Researcher: The target is the Ras-associating domain of human Ras and Rab interactor 2, and the binder is an antibody Fv.

Target sequence: FQNYLRVAFQEVNSGCTGKTLLVRPYITTEDVCQICAEKFKVGDPEEYSLFLFVDETWQQLAEDTYPQKIKAELHSRPQPHIFHFVYKRIKN

Starting Fv: VH: QVQLVQSGAEVKKPGSSVKVSCKASGYTFTSYEIHWVRQAPGQGLEWIGVINPGEGITAYNQKFKGRATITADKSTSTAYMELSSLRSEDTAVYYCARFAPIFRAKPDDVAVWGQGTLVTVSS VL: QIQLTQSPSSLSASVGDRVTITCSASSSVTYMYWYQQKPGKAPKAWIYKTSNLASGVPSRFSGSGSGTDYTLTISSLQPEDFATYYCQQKYNSLLTFGGGTKVEIK

A model of the two together, with the target as the first chain:
């Protein structure tokens, strides 16, 4: 009933820390952001979002997307991709 | 205007199944989740599960897993909830609802409920 | 999954009274949602994102709280406020409701 999702937390003055979240398999990006806000104890959660870093580019994930589905798609590619899900401020 | 219109009341025998429909109008059906909630007589609200009609992705309250099946038909903008192996305890009003998103909720994104479908299970 | 405990389960109050309903979560949540339900009717959205009134909700209603503790307050109870009020939250794709608070007018 649950899967793991690795999420890095990036804060401007603190560097980057990571947590492995235990999540339901088909949660939305919005749900992941809610979990991250609680786990990383941010006081202003609407100022943060989940981003995907892949192929040297950043993409802010829309709230109605599914990170586990994105992860599965990236893993299914013929060549390995290094990617990170990053919870960070929208304006940084 | 956003509306959810449900199928009519049903009387069922123990051990049978029921399938309740929920037709959506007034918004993009595939962009919002549809939830199912029931209320036994004199009791509170109990969440059954959810579907994302765009992706076909579902999640269920563990209490109903194995008995509840939630589906959607994009061509008719209709969600369905089927409950199998009915018992007298399943007598309730069954609601579909489109709930507000957690963070991006705006005044126009407030929850919309269907009118409810009474399912009576009696021997 | 997160349990929501509403208190009180029922109350009777006079017109003009200040009424406070509480909703306690078993672990921290981000936002609380509130619904009003009158007998024989579907619930209606009442308060969203903890403190925002749904359209058409009178200004005598307010919502507040954070973490595990949330409240719905009616500053001056009116006869039309007779109803049952439910809190609701969503976390990790799971949605839960409080047990409800029935408000009766004396």
């Amino acid at each position: 009933f649950q899967n793991y999702l690795r999420v890095a937390f990036q804060e401007v003055n603190s560097g980057c820390t990571g947590k492995t979240l235990l999540v339901r398999p088909y949660i939305t990006t919005e749900d992941v952001c809610q979990i991250c806000a609680e786990k990383f104890k941010v006081g202003d959660p609407e100022e943060y979002s989940l981003f995907l870093f892949v192929d040297e580019t950043w993409q802010q994930l829309a709230e109605d997307t599914y990170p586990q589905k994105i992860k599965a798609e990236l893993h299914s590619r013929p060549q390995p991709h290094i990617f990170h899900f990053v919870y960070k401020r929208i304006k940084n | 205007q956003v509306q959810l219109v449900q199928s009519g009341a049903e009387v069922k025998k123990p051990g049978s199944s029921v399938k309740v429909s929920c037709k959506a109008s007034g918004y993009t059906f595939t962009s919002y989740e549809i939830h199912w909630v029931r209320q036994a007589p004199g009791q509170g609200l109990e969440w059954i599960g959810v579907i994302n009609p765009g992706e076909g992705i579902t999640a269920y309250n563990q209490k109903f897993k194995g008995r509840a099946t939630i589906t959607a038909d994009k061509s008719t903008s209709t969600a369905y909830m089927e409950l199998s192996s009915l018992r007298s305890e399943d007598t309730a009003v069954y609601y579909c609802a489109r709930f507000a998103p957690i963070f991006r909720a705006k005044p126009d994104d407030v929850a919309v409920w269907g009118q409810g479908t009474l399912v009576t299970v009696s021997s | 999954q997160i349990q929501l405990t509403q208190s009180p389960s029922s109350l009777s109050a006079s017109v003009g009274d200040r009424v406070t309903i509480t909703c306690s979560a078993s672990s921290s949540v981000t936002y609380m949602y509130w619904y009003q339900q009158k007998p024989g009717k579907a619930p209606k959205a009442w308060i969203y994102k903890t403190s925002n009134l749904a359209s058409g909700v009178p200004s005598r209603f307010s919502g507040s709280g954070s973490g595990t503790d949330y409240t719905l307050t009616i500053s001056s109870l009116q006869p039309e406020d007779f109803a049952t009020y439910y809190c609701q939250q969503k976390y990790n794709s799971l949605l839960t409701f409080g047990g409800g608070t029935k408000v009766e007018i004396k």

What is the site like?

Modeller: It is largely acidic, with Glu30, Asp31, Glu38 and Glu46 on helices and Glu63 and Asp64 in a loop. Tyr26, Ile27, Gln34, Ile35 and Tyr66 offer packing surfaces. All structures and binding effects here are inferred by computation, not measured. Binder residues are marked HC or LC for heavy or light chain, unmarked residues are the target's, and numbering is sequential along each chain.

Researcher: How does a candidate with HC N52I, LC K90Y and LC S93H fare?

Modeller: It ranks lower than the start and cannot be placed reliably. HC Asn52 hydrogen-bonds to Tyr66, while LC Lys90 and LC Ser93 engage Asp31. Replacing these polar partners together may be the cost.

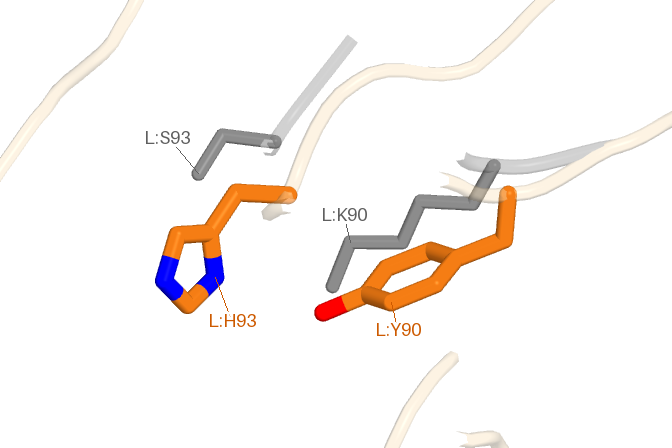
LC S93H and LC K90Y are overlaid on the new pose, old side chains gray and new ones orange, with no target residue (otherwise blue) near enough to draw. Each close-up shows one of several predicted models, with close polar atoms joined by dashes; some don't hold up in repeat predictions, and the text doesn't count them.

Researcher: What about HC I102L with LC K90R?

Modeller: This ranks slightly higher and becomes the running best. Both substitutions preserve their contacts: HC Leu102 lies against Glu30 and Gln34, and LC Arg90 pairs with Asp31. A new hydrogen bond from LC Ser93 to Arg24 may supply the small gain.

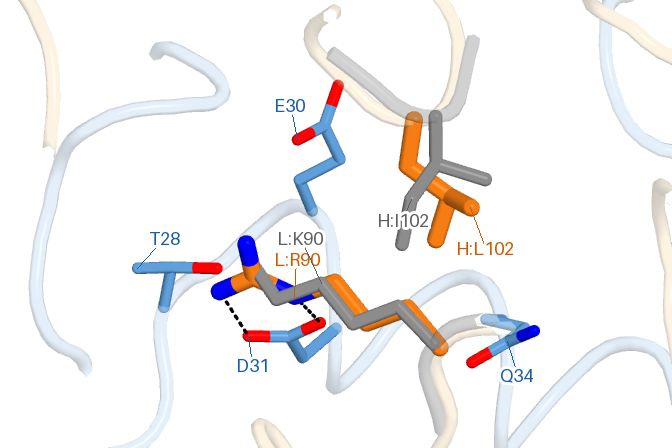
HC I102L and LC K90R appear with Thr28, Glu30, Asp31 and Gln34.

Researcher: And LC N92E with LC L94Q?

Modeller: The pair is far inferior by the score. LC Asn92 and LC Leu94 both rest against Arg24, the former also touching Val23 and Ile35. More polar side chains might disrupt that packing, but no dependable pose emerges.

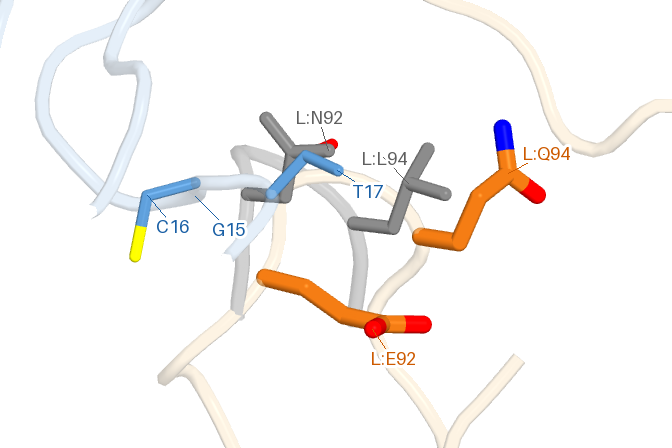
LC N92E and LC L94Q are overlaid on the new pose near Gly15, Cys16 and Thr17.

Researcher: What do HC P101Y, HC F103W and LC L94N do?

Modeller: They are predicted to diminish binding greatly, with the placement unresolved. HC Phe103 fits against Glu30, Cys33, Gln34 and Pro45, where tryptophan may be too bulky. Enlarging HC Pro101 or losing LC Leu94's packing could also matter.

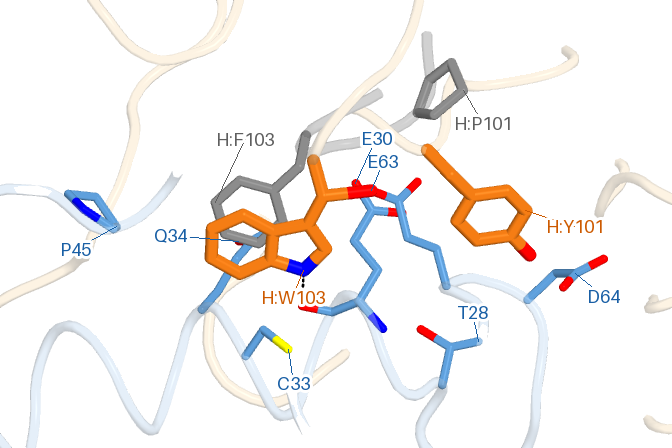
HC F103W and HC P101Y appear with Glu30, Cys33, Gln34 and Pro45.

Researcher: How about HC R104N, LC Y31K and LC N92W?

Modeller: That candidate ranks far lower. It replaces HC Arg104 against Glu63, LC Tyr31 bonded to Glu46, and the compact LC Asn92 beside Arg24. Without a trustworthy pose, the cause stays open.

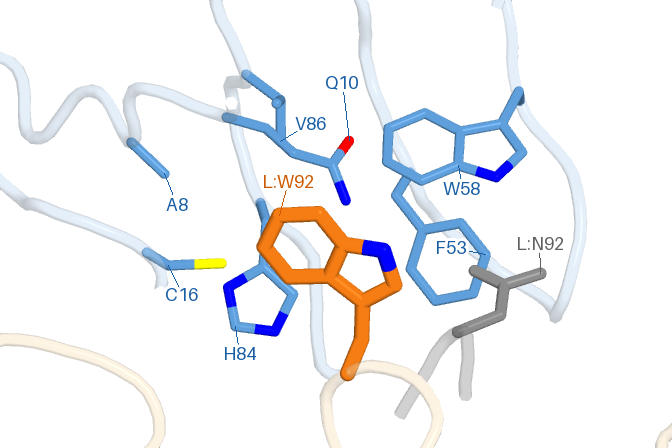
LC N92W is overlaid on the new pose near Phe53, Trp58 and His84.

Researcher: What happens with HC A59E and HC P101K?

Modeller: They are predicted to boost binding greatly, and both carry forward. HC Glu59 forms a salt bridge with Arg24, which alanine only grazes. HC Phe103 and HC Arg104 gain contacts with Glu46. HC Lys101 hardly reaches Glu30, but may suit the acidic surroundings or free the loop from proline's constraint.

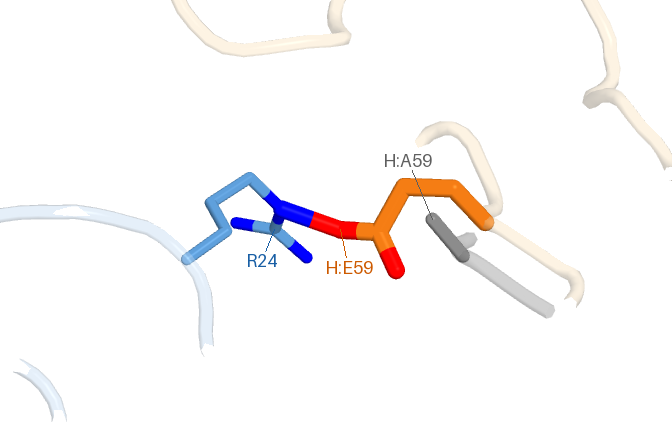
HC A59E appears with Arg24.

Researcher: And HC K101P together with LC T30S?

Modeller: This ranks far below the running best. LC Thr30 hydrogen-bonds and packs with Gln34, whereas serine scarcely meets it. The recently gained Glu46 contacts also vanish, so either substitution could be responsible.

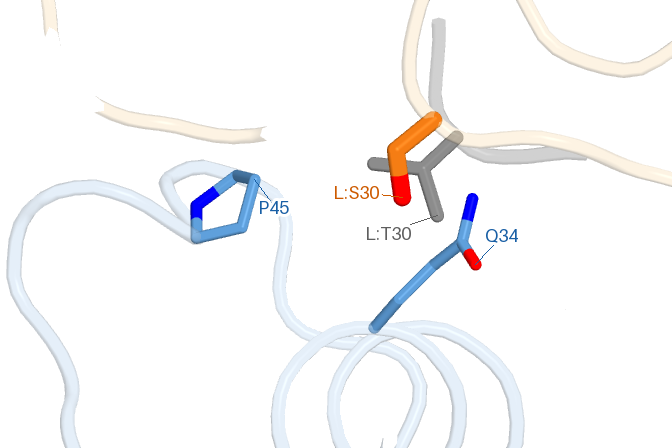
LC T30S appears with Gln34 and Pro45.

Researcher: What of HC R104D, LC Y91S and LC S93K?

Modeller: By the score they are far inferior, and their pose is uncertain. Aspartate reverses the charge that pairs with Glu63, serine removes a ring lying across Gln34, Ile35 and Glu38, and lysine replaces a small partner of Asp31. Each plausibly hurts.

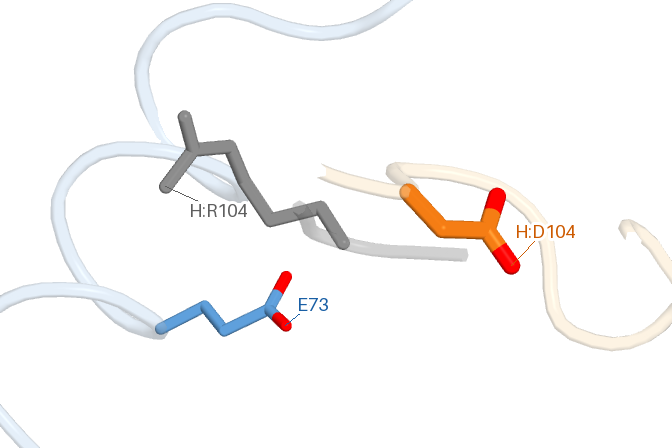
HC R104D is overlaid on the new pose near Glu73.

Researcher: How do HC E33Q and HC E59A compare?

Modeller: They rank higher, giving a new running best. HC Ala59 trades the Arg24 salt bridge for contact with Tyr26, so that bridge appears dispensable. HC Gln33 only brushes Thr28 and Tyr66, but HC Asn52 and HC Glu55 gain packing against Tyr66 and Lys69, respectively. Shedding two negative charges may suit this acidic site.

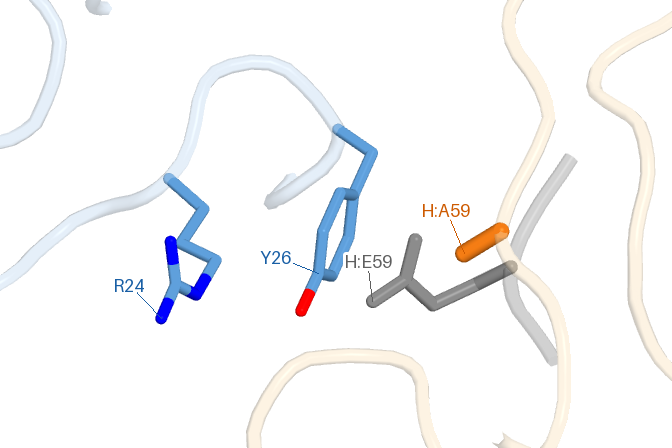
HC E59A appears with Arg24 and Tyr26.

Researcher: What about HC I57V, HC L102V and LC S93Q?

Modeller: The candidate is inferior by the score. Both valines keep their predecessors' partners, though with less surface to bury. LC Gln93 reaches Arg24 but gives up serine's bonds to the Tyr26 backbone and, through its side chain, to Asp31. Packing lost elsewhere may contribute too.

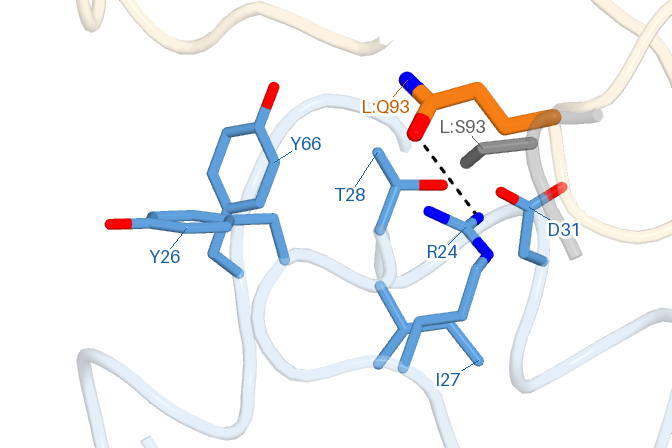
LC S93Q appears with Arg24, Tyr26 and Asp31.

Researcher: And LC R90Q with LC N92E?

Modeller: Together they are predicted to diminish binding. LC Glu92 gains a salt bridge with Arg24, but LC Gln90 exchanges bridges to Glu30 and Asp31 for a hydrogen bond to Glu30. Positive charge facing those acids seems the more valuable.

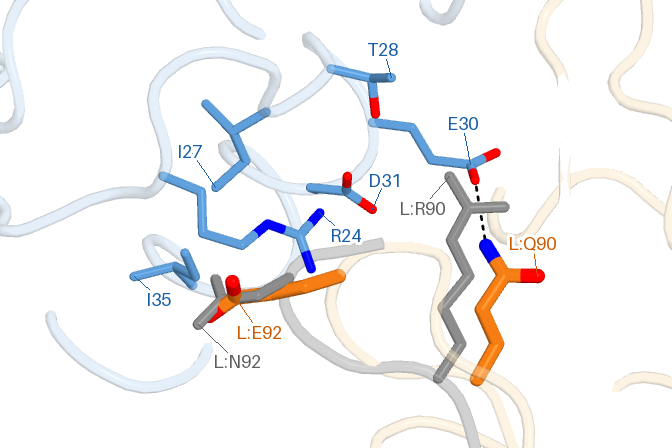
LC N92E and LC R90Q appear with Arg24, Glu30 and Asp31.

Researcher: What if LC T30S accompanies LC R90Q and LC N92E?

Modeller: That ranks far lower than the running best. The same salt bridges are exchanged, and LC Ser30 also loses threonine's hold on Gln34. Only LC T30S separates this from the previous candidate, so the steeper fall points to threonine, whose methyl group may provide packing and orient its hydroxyl.

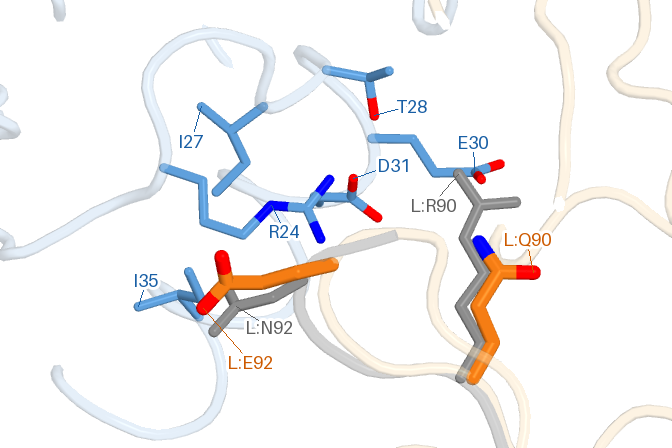
LC N92E and LC R90Q appear with Arg24, Ile27, Glu30, Asp31 and Ile35.

Researcher: How does HC L102P with LC N92V fare?

Modeller: It is far inferior by the score. LC Val92 adds contacts beyond Ile27, but HC Pro102 loses leucine's backbone hydrogen bond to Glu30 and its packing against Gln34. Proline lacks a backbone NH and restricts loop shape, a plausible reason.

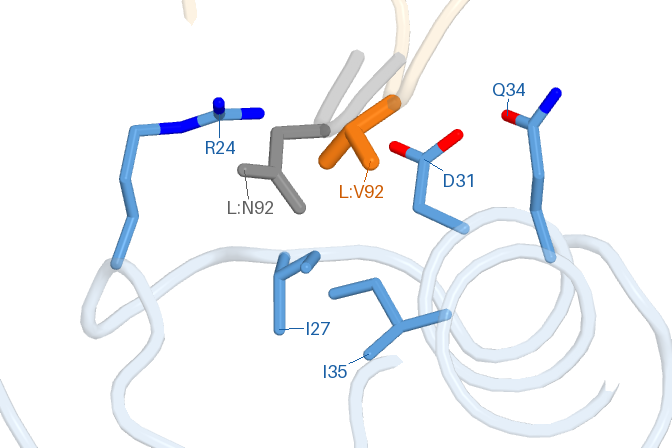
LC N92V appears with Ile27, Asp31, Gln34 and Ile35.

Researcher: And HC I57W with LC N92Y?

Modeller: These rank far lower, with no credible placement. HC Ile57 sits against Tyr26 and Tyr66, and LC Asn92 against Ile27. Large rings may overcrowd either spot.

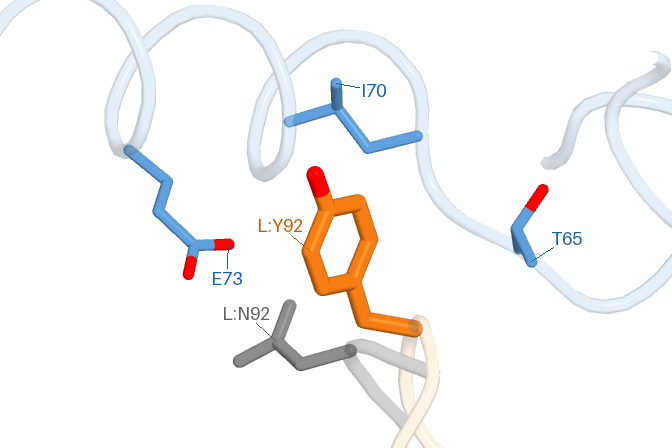
LC N92Y is overlaid on the new pose near Thr65, Ile70 and Glu73.

Researcher: What comes of HC A59V and HC F103R?

Modeller: They are predicted to diminish binding. HC Arg103 finds polar partners in Tyr48, Ser49 and Glu63 but abandons phenylalanine's patch of Cys33, Gln34 and Pro45. HC Val59 also loosens contact with Tyr26. The new bonds apparently fail to repay the lost packing.

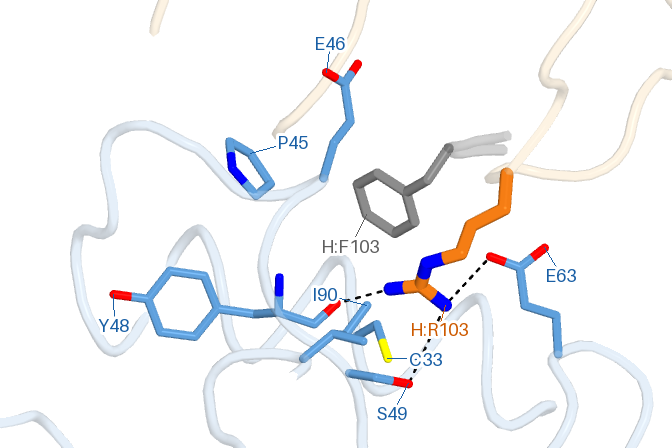
HC F103R appears with Cys33, Pro45, Tyr48, Ser49 and Glu63.

Researcher: How about LC R90Q with LC S93Q?

Modeller: This pair ranks lower. LC Gln90 hydrogen-bonds to Asp31 in place of arginine's salt bridges. LC Gln93 leans on Ile27 and Asp31 but lacks serine's side-chain bond to the latter. Weaker pairing with the acids is a likely explanation.

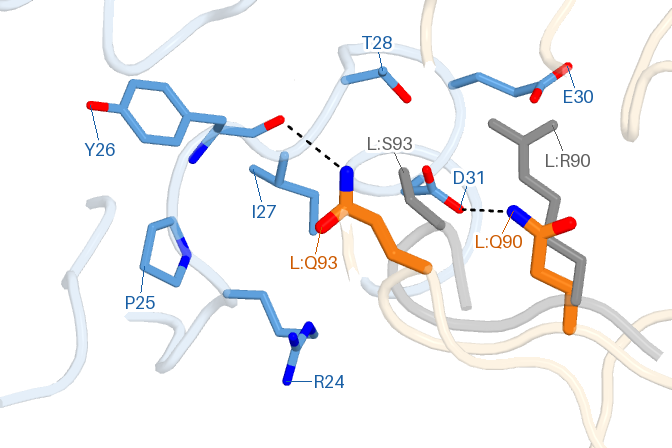
LC S93Q and LC R90Q appear with Tyr26, Ile27, Glu30 and Asp31.

Researcher: What do HC T30R, LC R90K and LC L94M give?

Modeller: The candidate is superior by the score and becomes the running best. LC Lys90 keeps the Glu30 bridge but not the Asp31 one, LC Met94 retains contact with Tyr26, and HC Arg30, like threonine, only skims Asp64. These contacts do not explain the gain. Added positive charge may help, as may HC Arg104's new contacts with Glu46 and Ile90.

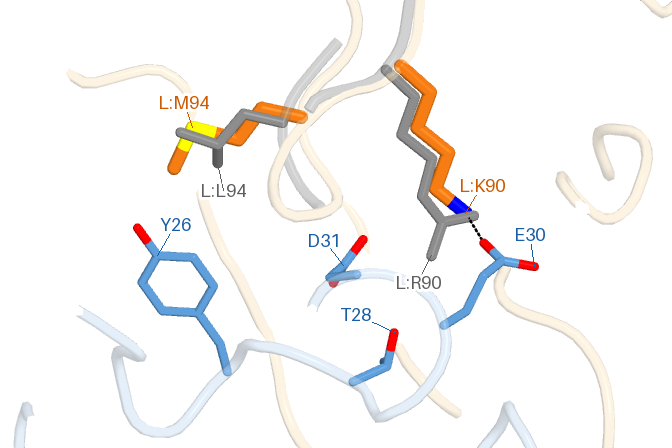
LC R90K and LC L94M appear with Tyr26, Thr28, Glu30 and Asp31.

Researcher: And HC L102Y with HC R104Y?

Modeller: They rank far lower, and the pose shifts. HC Tyr104 bonds to Gln60, forfeiting arginine's network with Glu46, Tyr48, Glu63 and Ile90. HC Tyr102 moves its backbone bond from Glu30 to Glu63. The loop probably loses its anchoring.

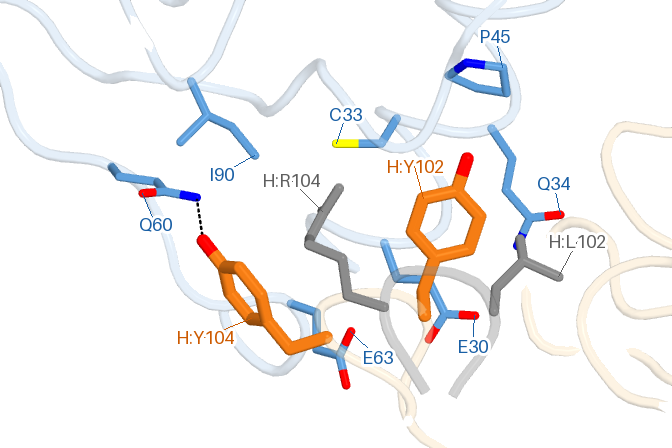
HC R104Y and HC L102Y appear with Glu30, Gln34, Gln60 and Glu63.

Researcher: Which design is best overall?

Modeller: It carries HC T30R, HC E33Q, HC P101K, HC I102L and LC L94M. It ranks far higher than the start, and its interface is confidently predicted.

Its sequence is: VH: QVQLVQSGAEVKKPGSSVKVSCKASGYTFRSYQIHWVRQAPGQGLEWIGVINPGEGITAYNQKFKGRATITADKSTSTAYMELSSLRSEDTAVYYCARFAKLFRAKPDDVAVWGQGTLVTVSS VL: QIQLTQSPSSLSASVGDRVTITCSASSSVTYMYWYQQKPGKAPKAWIYKTSNLASGVPSRFSGSGSGTDYTLTISSLQPEDFATYYCQQKYNSMLTFGGGTKVEIK

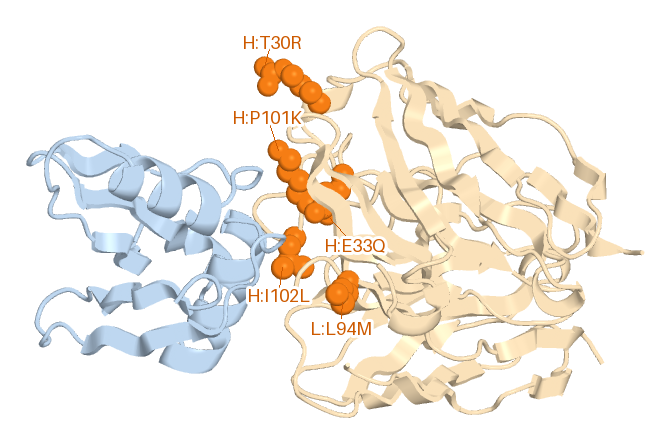
The whole complex shows the target in pale blue and the binder in pale orange, with side chains that differ from the start as orange spheres.

Researcher: What does this target want from a binder?

Modeller: The predictions favor positive charge facing its acids: HC Arg104 at Glu63, LC Lys49 at Glu46, and lysine or arginine at LC position 90 beside Glu30. A more positive rim also seems helpful, although those substitutions never appear alone.

They favor packing from HC Leu102, HC Phe103 and LC Tyr91 around Gln34, with HC Ile57, HC Ala59 and LC Met94 against Tyr26. Compact polar side chains supply hydrogen bonds: LC Thr30 to Gln34, LC Ser93 to Asp31 and HC Asn52 to Tyr66.

They disfavor serine at LC position 30 most directly. Combined substitutions also argue against neutralizing LC position 90, replacing HC Phe103 or HC Arg104, putting proline at HC position 102, enlarging LC Ser93, or adding large rings at HC position 57 or LC position 92.